The surface I want to show you is a pair of short helices and the loop between them, a patch rich in charged side chains, with leucines on one side and a tryptophan on the other. It belongs to a helix-turn-helix transcriptional regulator from Bacteroidota, and the binder covering it was an antibody Fv. Every structure and outcome here was computed, so the effects on binding are a model's plausible guesses, with no measurement behind them.

Here is the target: MKSNLKYNRIKIVLLEQERSSKWLSERINKDKSTVSRWCTNDMQPSVETLFQIAEALNVSPKDLLNDLFVQENS

And here is the starting Fv: VH: QVQLQQSGPEDVKPGASVKISCKASGYSESDKINGINWVKQSPGKGLEWLAHIVFSGKTTYNPSLKSRATLTVDKSSSTVYLELRSLTSEDSSVYYCARFNIDSDEGKFRYWGQGTTVTVSS VL: DIVMTQTPSSLPVSLGDQASISCRSSQSLQFSSTNNYLEWYLQKPGQSPKLLIYKASNRFSGVPDRFSGSGSGTDFTLKISRVEAEDLGIYYCFQDYQRPYTFGAGTKLELK

Structure prediction before any mutation:
């Protein structure tokens, strides 16, 4: 791994919704250690999995992504 | 040893606004990422969830507030504010702040403030 | 909104009695085989509410084992095996399955 860029906002959105990584792992039936690595950005979910996470959290999939390359756009 | 300390009682007239506070203390840095919920208790109606704010400032409101409420946060003091506008006698209640401990996933309202009584009288 | 219906509204007891409080939700609070997002709170006079039970059946730390929660889906029960004076107050069921979070109307546990 060449960098520790924070590509996803999964942990941030979980905190905004008052849900734990354990809650998410149970909701989408994924291993707890895998979800934990997503939350730390040590690993990224597939695009399909990202949409499953967005559905579980009732957010747009783009809310789960950091805008690393578009500085002044929200 | 998380503690939530709320501001004191308020006596106000109909049509006025009130701003009440909830200060969190006795916490670690990870606890600052959590947010604060507000719960109203009125005679005859019991408990009603009002709103939630995370310390980043993002808010979610119960639609029953009809846009009369604003939550804000002062991150440096770990203090959350609830402002209620256009008060009526139905807003006379005790208002609690409460928070979730995300690390334990053991219930939504594990920590409660002592409550703030708001009395709206003509 | 999920409507939480508690019965009874008042429950007169003698100390040492068993007490049972019912809570019914307008939709299922279960999204896994074991997790029901139903909680029970006790509010004693002059105090803030306190958590008793989470996920329908788990006692919060420090809650005496005379308290037990049961049920799933839409029907839930809180039981107190031997009521003590410190148990008197208003009991609320609560769902955090989805926002807005909602409470039952409360059950006042009081002496006969």

Numbering runs sequentially along each chain, without an antibody numbering scheme. Binder residues carry VH or VL, and all others are the target's. At the outset, VH covered Leu15 and Glu16 on the first helix, VL covered Trp23, Glu26 and Arg27 on the second, and both met the loop from Glu18 to Ser20. At each step, a script made one or more swaps in the working design, meaning the best so far.

We begin with VL R99P, in CDR-L3, which came out level by the score and was not kept. The arginine had formed a salt bridge with Glu18, whereas proline made no lasting contact. VL Tyr101 also lost its hydrogen bond to Glu18, while VL Tyr37 gained one to Glu26. Perhaps Glu18 had enough other partners to absorb the loss.

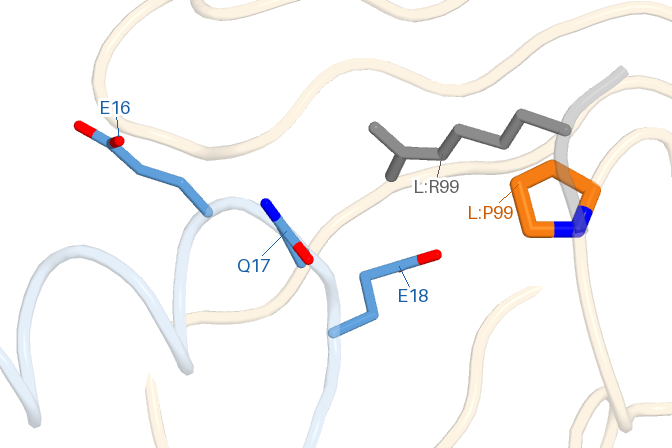
VL R99P beside Glu16, Gln17 and Glu18, with the old side chain gray, the new one orange and target residues blue. In every panel, a dashed line is a polar contact in that particular model; the text counts only contacts that most of the models share.

Next came VH D105F, in CDR-H3, which was superior by the score and became the working design. The aspartate had no steady partner, but phenylalanine lay against Leu15, Arg19 and Ser20. Covering that surface with a ring plausibly helped, although the pose also shifted, and the salt bridge from VL Arg99 to Glu18 was lost.

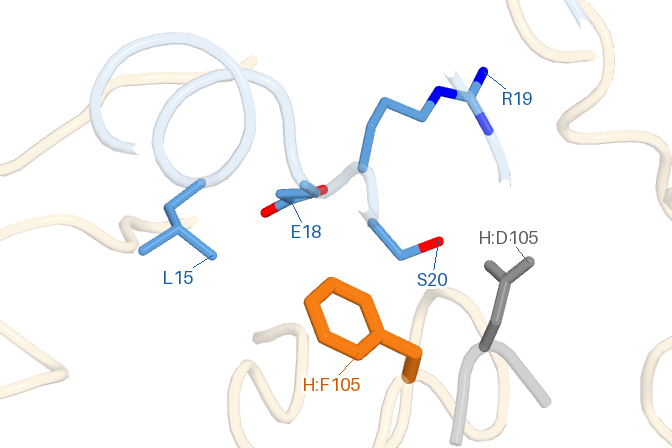
VH D105F with Leu15, Glu18, Arg19 and Ser20.

VH D103E/VL F31Y was superior by the score, and both swaps were carried forward. VH position 103, in CDR-H3, had no steady contact with either side chain. In CDR-L1, the tyrosine rested on Trp23, Glu26 and Arg27, just as phenylalanine had. Nearby, VL Ser32 newly touched Asn29, but the contacts offered little explanation for the gain.

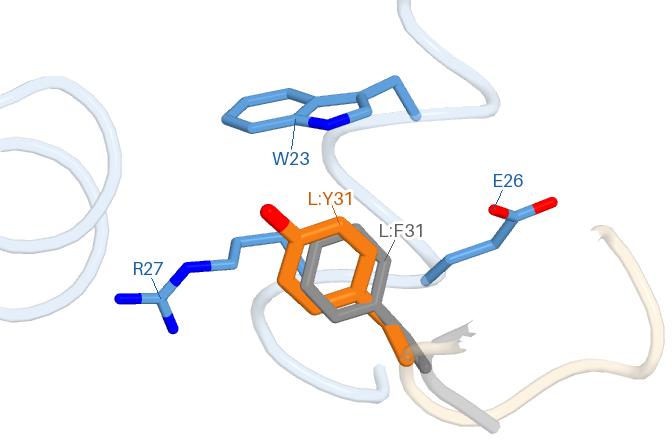
VL F31Y with Trp23, Glu26 and Arg27.

The fourth step, VH K58Y/F105D with VL Y37D, gave a design superior by the score, which took over as the working design. In CDR-H2, VH Lys58 had paired with Glu16 but sat near the like charge of Arg9. Tyrosine still leaned on Glu16 and added a hydrogen bond to Gln17. The restored VH Asp105 gave up the ring's packing and, in a shifted pose, hydrogen-bonded to Ser20 and touched Lys22, though close to the acidic Glu26.

In CDR-L1, VL Tyr37 had contacted Trp23 and Glu26. Aspartate instead formed a salt bridge with Arg19 and a hydrogen bond with Trp23, a natural fit for a carboxylate between two donors. The three swaps arrived together, so none can take the credit alone.

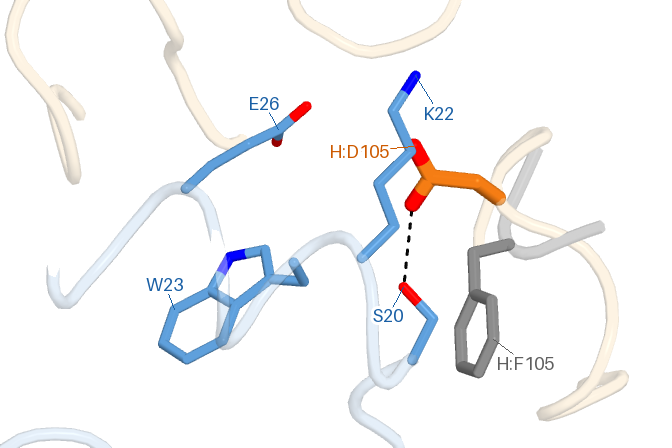
VH F105D with Ser20, Lys22, Trp23 and Glu26, the old binder laid onto the new pose.

VL Y97E, in CDR-L3, made no real difference by the score and was set aside. Both residues hydrogen-bonded to Arg19 through their backbone, which probably explains why the side chain mattered so little.

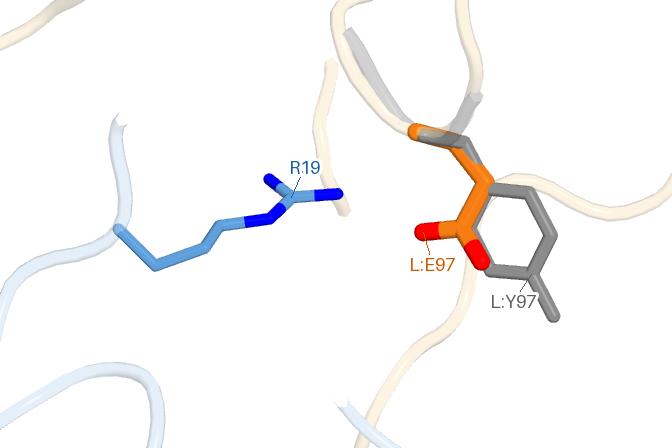
VL Y97E with Arg19.

With VL Y31G/Y101H, the result was inferior by the score. In the working design, VL Tyr31 now hydrogen-bonded to Glu26 as well as lying on Trp23 and Arg27, whereas glycine only grazed Arg27. In CDR-L3, VL Tyr101 had hydrogen-bonded to Glu18, and the shorter histidine merely brushed Arg19. Either loss could have been responsible.

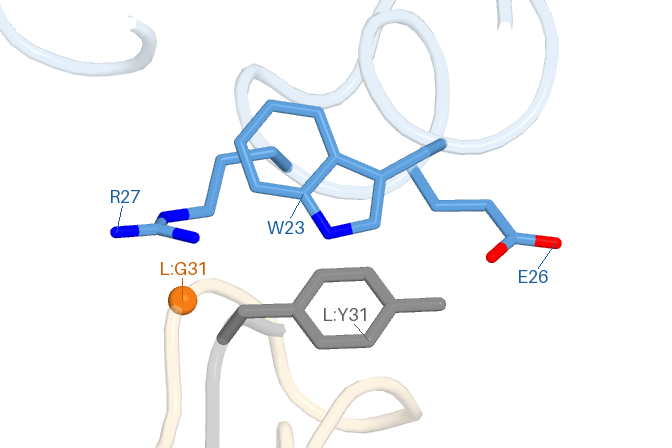
VL Y31G with Trp23, Glu26 and Arg27.

VH I33S/G35S/S104E tied by the score, leaving the working design in place. In CDR-H1, VH position 33 only skimmed Leu15 before and after, while VH Ser35 added packing and a hydrogen bond to Glu18 where glycine had offered nothing. VH Glu104 lost the serine's faint touch on Ser20. Meanwhile, the hydrogen bond from VH His52 moved from Glu18 to the backbone of Glu16, so Glu18 may simply have traded donors.

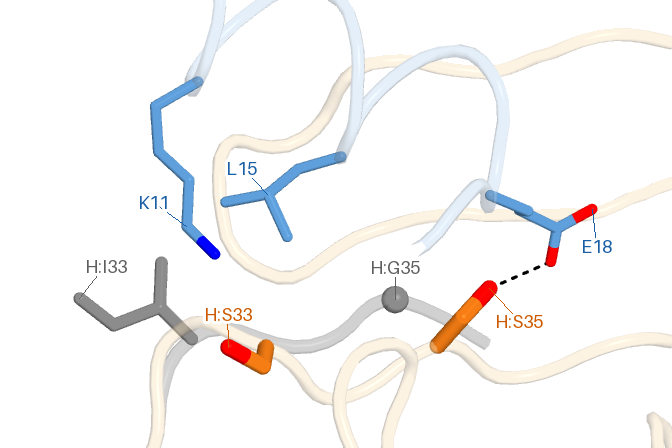
VH G35S and I33S with Lys11, Leu15 and Glu18.

The score was also about even for VH K32E/T59S, which was not retained. Neither original residue, in CDR-H1 and CDR-H2 respectively, had a steady contact. The glutamate just reached Leu15 and the serine stayed clear, so even a charge reversal seemed tolerable at this fringe.

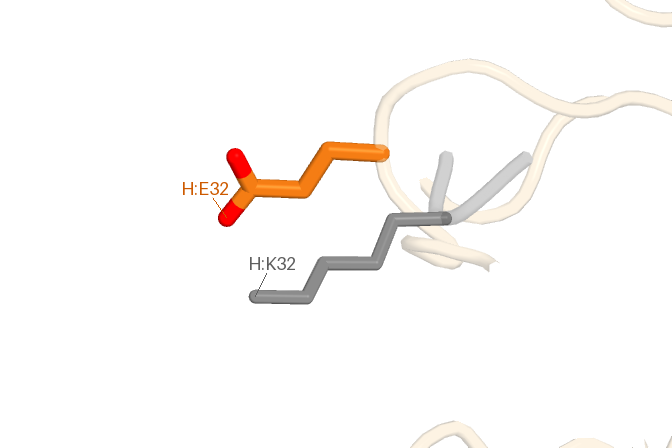
VH K32E, the old binder laid onto the new pose, with no target residue near enough to draw.

Then came VL Y31F/N35D, in CDR-L1, and it proved inferior by the score. Phenylalanine kept the packing on Trp23 and Arg27 but had no hydroxyl to offer Glu26. VL Asn35 had hardly touched Glu26, and aspartate put a negative charge beside it. That glutamate thus lost a donor and gained a repelling neighbour, and either may have hurt.

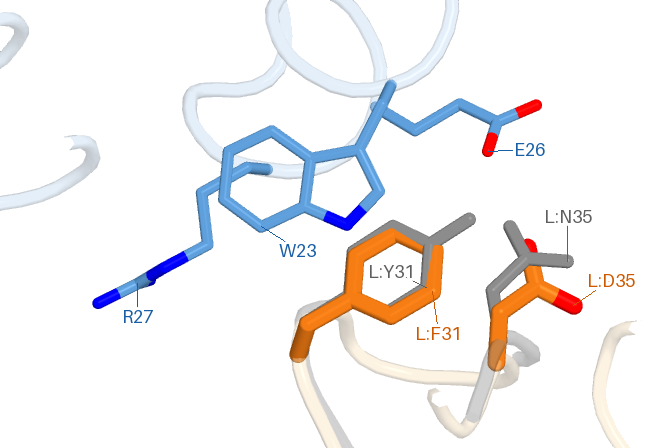
VL Y31F/N35D with Trp23, Glu26 and Arg27.

VH F100A/D105Q with VL Y31L was inferior by the score. In CDR-H3, VH Phe100 had rested against Glu18 and Arg19, and alanine reached neither. VH Gln105 kept the hydrogen bond to Ser20, shedding both the Lys22 contact and the like charge near Glu26. VL Leu31 still covered Trp23 and Arg27 but could not hydrogen-bond to Glu26. The pose shifted, and VH Asn37 let go of Glu18. The missing rings are plausible causes, though I cannot separate them.

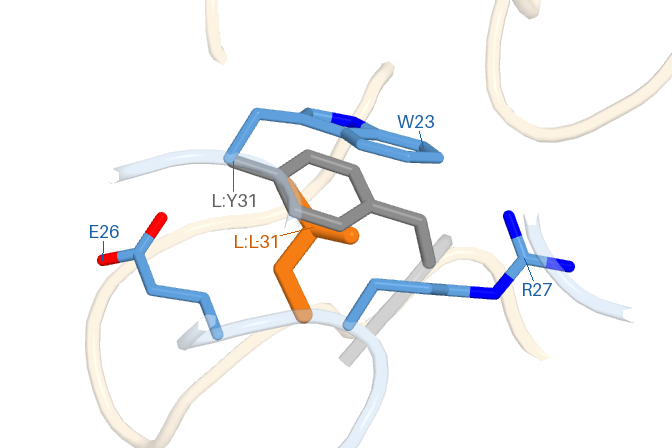
VL Y31L with Trp23, Glu26 and Arg27.

For VH N37Y/Y58R/K108S, the design was far inferior by the score. The model could not place this binder with confidence, so I can describe only what was removed. VH Asn37, in CDR-H1, had hydrogen-bonded to Glu18, and VH Lys108, in CDR-H3, had held that residue's backbone and packed against it. VH Tyr58 had engaged Glu16 and Gln17. A bulky tyrosine might crowd Glu18, and an arginine might be repelled by Arg9, but both ideas are conjecture.

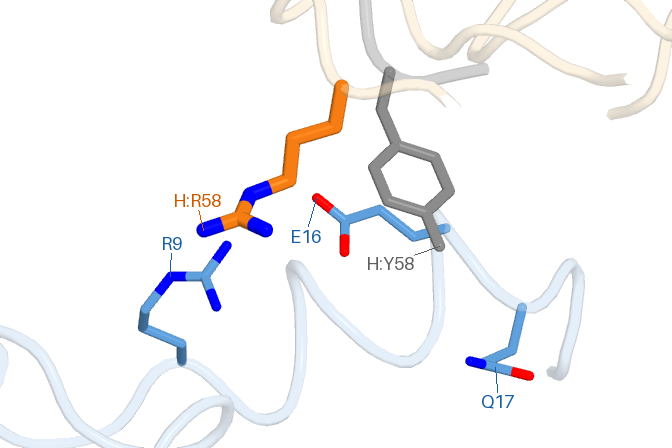
VH Y58R with Arg9, Glu16 and Gln17.

The single swap VL S32Y, in CDR-L1, came out far inferior by the score. Serine had sat against Glu26, while tyrosine lay along Arg27, Ile28 and Asn29. Across the interface, VH His52 lost its bond to Glu18, VH Val54 left Leu15, and VH Phe100 left Arg19. The large ring may have disturbed how the binder sat, yet those same losses were tolerated in step seven, so the contacts do not fully explain the drop.

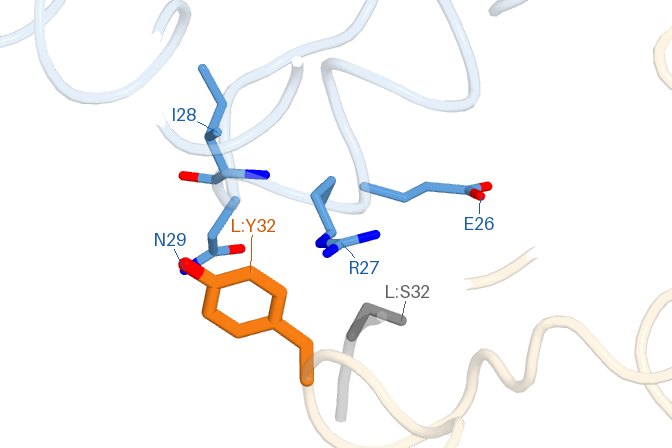
VL S32Y with Glu26, Arg27, Ile28 and Asn29.

VH K32E/G35S with VL S33K left the score essentially unchanged and was passed over. VH Glu32 again brushed Leu15, and VL position 33, in CDR-L1, had no steady contact either way. As before, VH Ser35 bonded to Glu18 while VH His52 turned to the Glu16 backbone, which again suggested an exchange of donors.

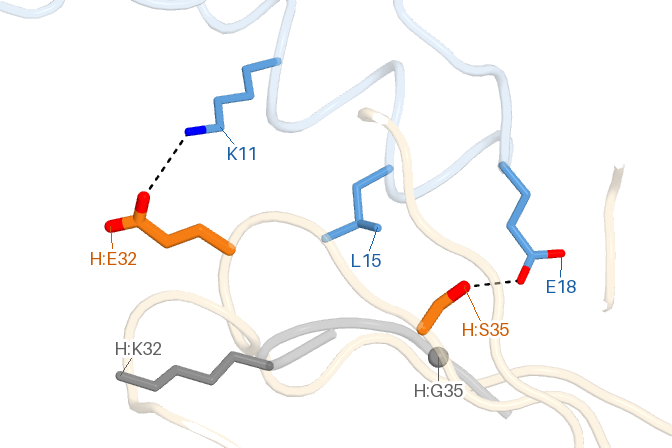
VH G35S and K32E with Lys11, Leu15 and Glu18.

VH E29F/F55V with VL A56G was comparable by the score and was not adopted. These positions, in CDR-H1, CDR-H2 and CDR-L2, had no lasting hold on the target before or after. VH His52 made the same switch, this time without a new serine, so that bond may just have been easily rearranged.

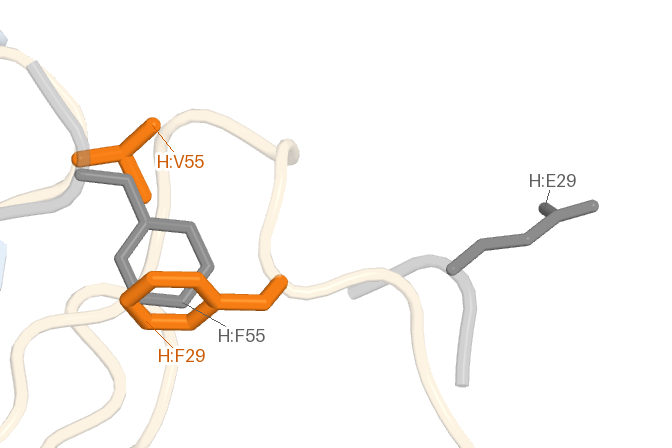
VH E29F/F55V, the old binder laid onto the new pose, with no target residue close enough to show.

VH R110E, in CDR-H3, drew level by the score, and the working design stood. Neither arginine nor glutamate engaged the target, presumably leaving the charge reversal with little to act on.

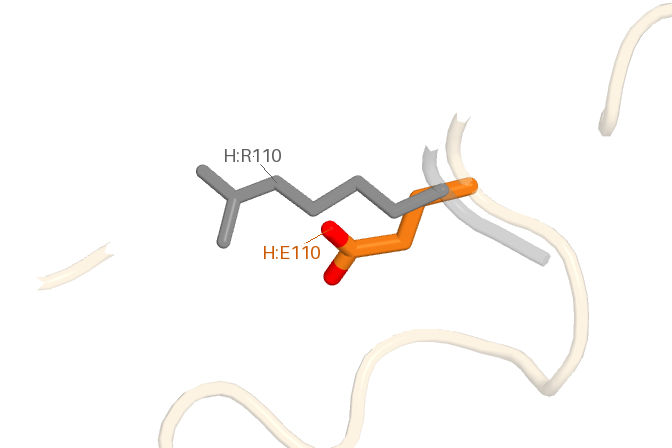
VH R110E, with no target residue within drawing range.

VH N37H/H52N/F100K was far inferior by the score. VH His37 and, in CDR-H2, VH Asn52 both still hydrogen-bonded to Glu18, with the former gaining packing there and the latter losing it. VH Lys100 touched Glu18 but, unlike phenylalanine, not Arg19. Other VH contacts with Leu14, Leu15 and Lys22 disappeared. I infer that the shape around Glu18 mattered as well as the supply of donors, though no one swap can be blamed.

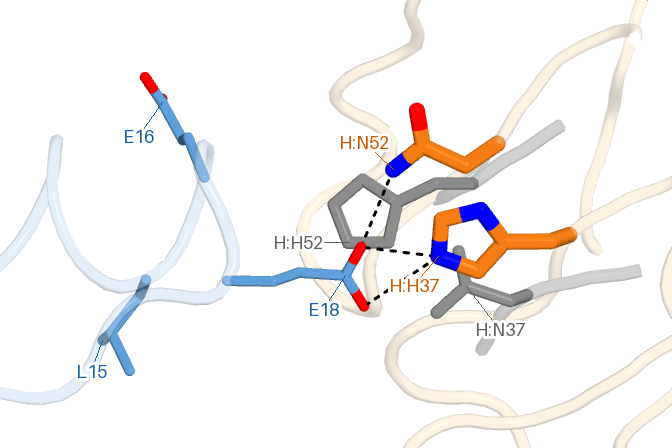
VH H52N and N37H with Leu15, Glu16 and Glu18.

The best design overall was therefore the one from step four, far superior to the start by the score and with a confidently predicted interface. It carried VH K58Y/D103E and VL F31Y/Y37D, with VH position 105 back at its original aspartate.

Its sequence was: VH: QVQLQQSGPEDVKPGASVKISCKASGYSESDKINGINWVKQSPGKGLEWLAHIVFSGYTTYNPSLKSRATLTVDKSSSTVYLELRSLTSEDSSVYYCARFNIESDEGKFRYWGQGTTVTVSS VL: DIVMTQTPSSLPVSLGDQASISCRSSQSLQYSSTNNDLEWYLQKPGQSPKLLIYKASNRFSGVPDRFSGSGSGTDFTLKISRVEAEDLGIYYCFQDYQRPYTFGAGTKLELK

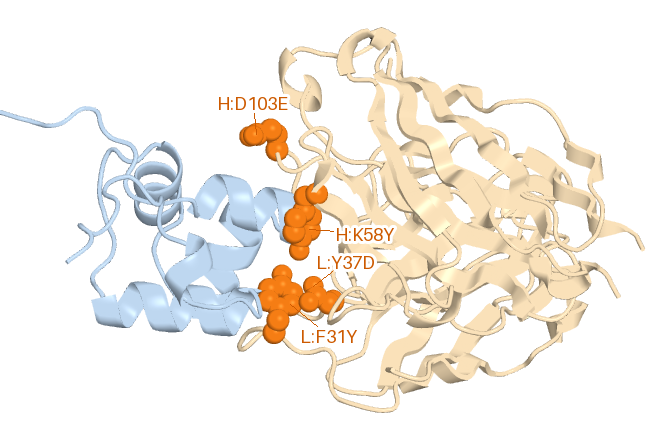
The whole final complex, with the target pale blue, the binder pale orange and side chains that differ from the start as orange spheres.

So what did this target want? The predictions favored enclosing Glu18 with hydrogen-bond donors, at VH Asn37, VH His52, VH Lys108 and VL Tyr101, and with the ring of VH Phe100. VL Arg99 added a salt bridge, though it was dispensable early on. Arg19 was met by acids, VL Asp37 and VL Asp96. On the first helix, the favored design put hydrophobic VH Val54 and VH Ile102 by the leucines, and VH Tyr58 at Glu16 and Gln17. On the second, it used VL Tyr31 for both ring and hydroxyl, beside a small VL Ser32. VH position 105 could take a ring or an aspartate, depending on the pose.

The clearest thing to avoid, for predicted binding, was a bulky ring at VL position 32. The predictions also went against combinations that removed VL Tyr31 or VH Phe100, added an acid at VL position 35 beside Glu26, or rebuilt several of the residues enclosing Glu18. Swaps confined to side chains that stayed clear of the target made little computed difference.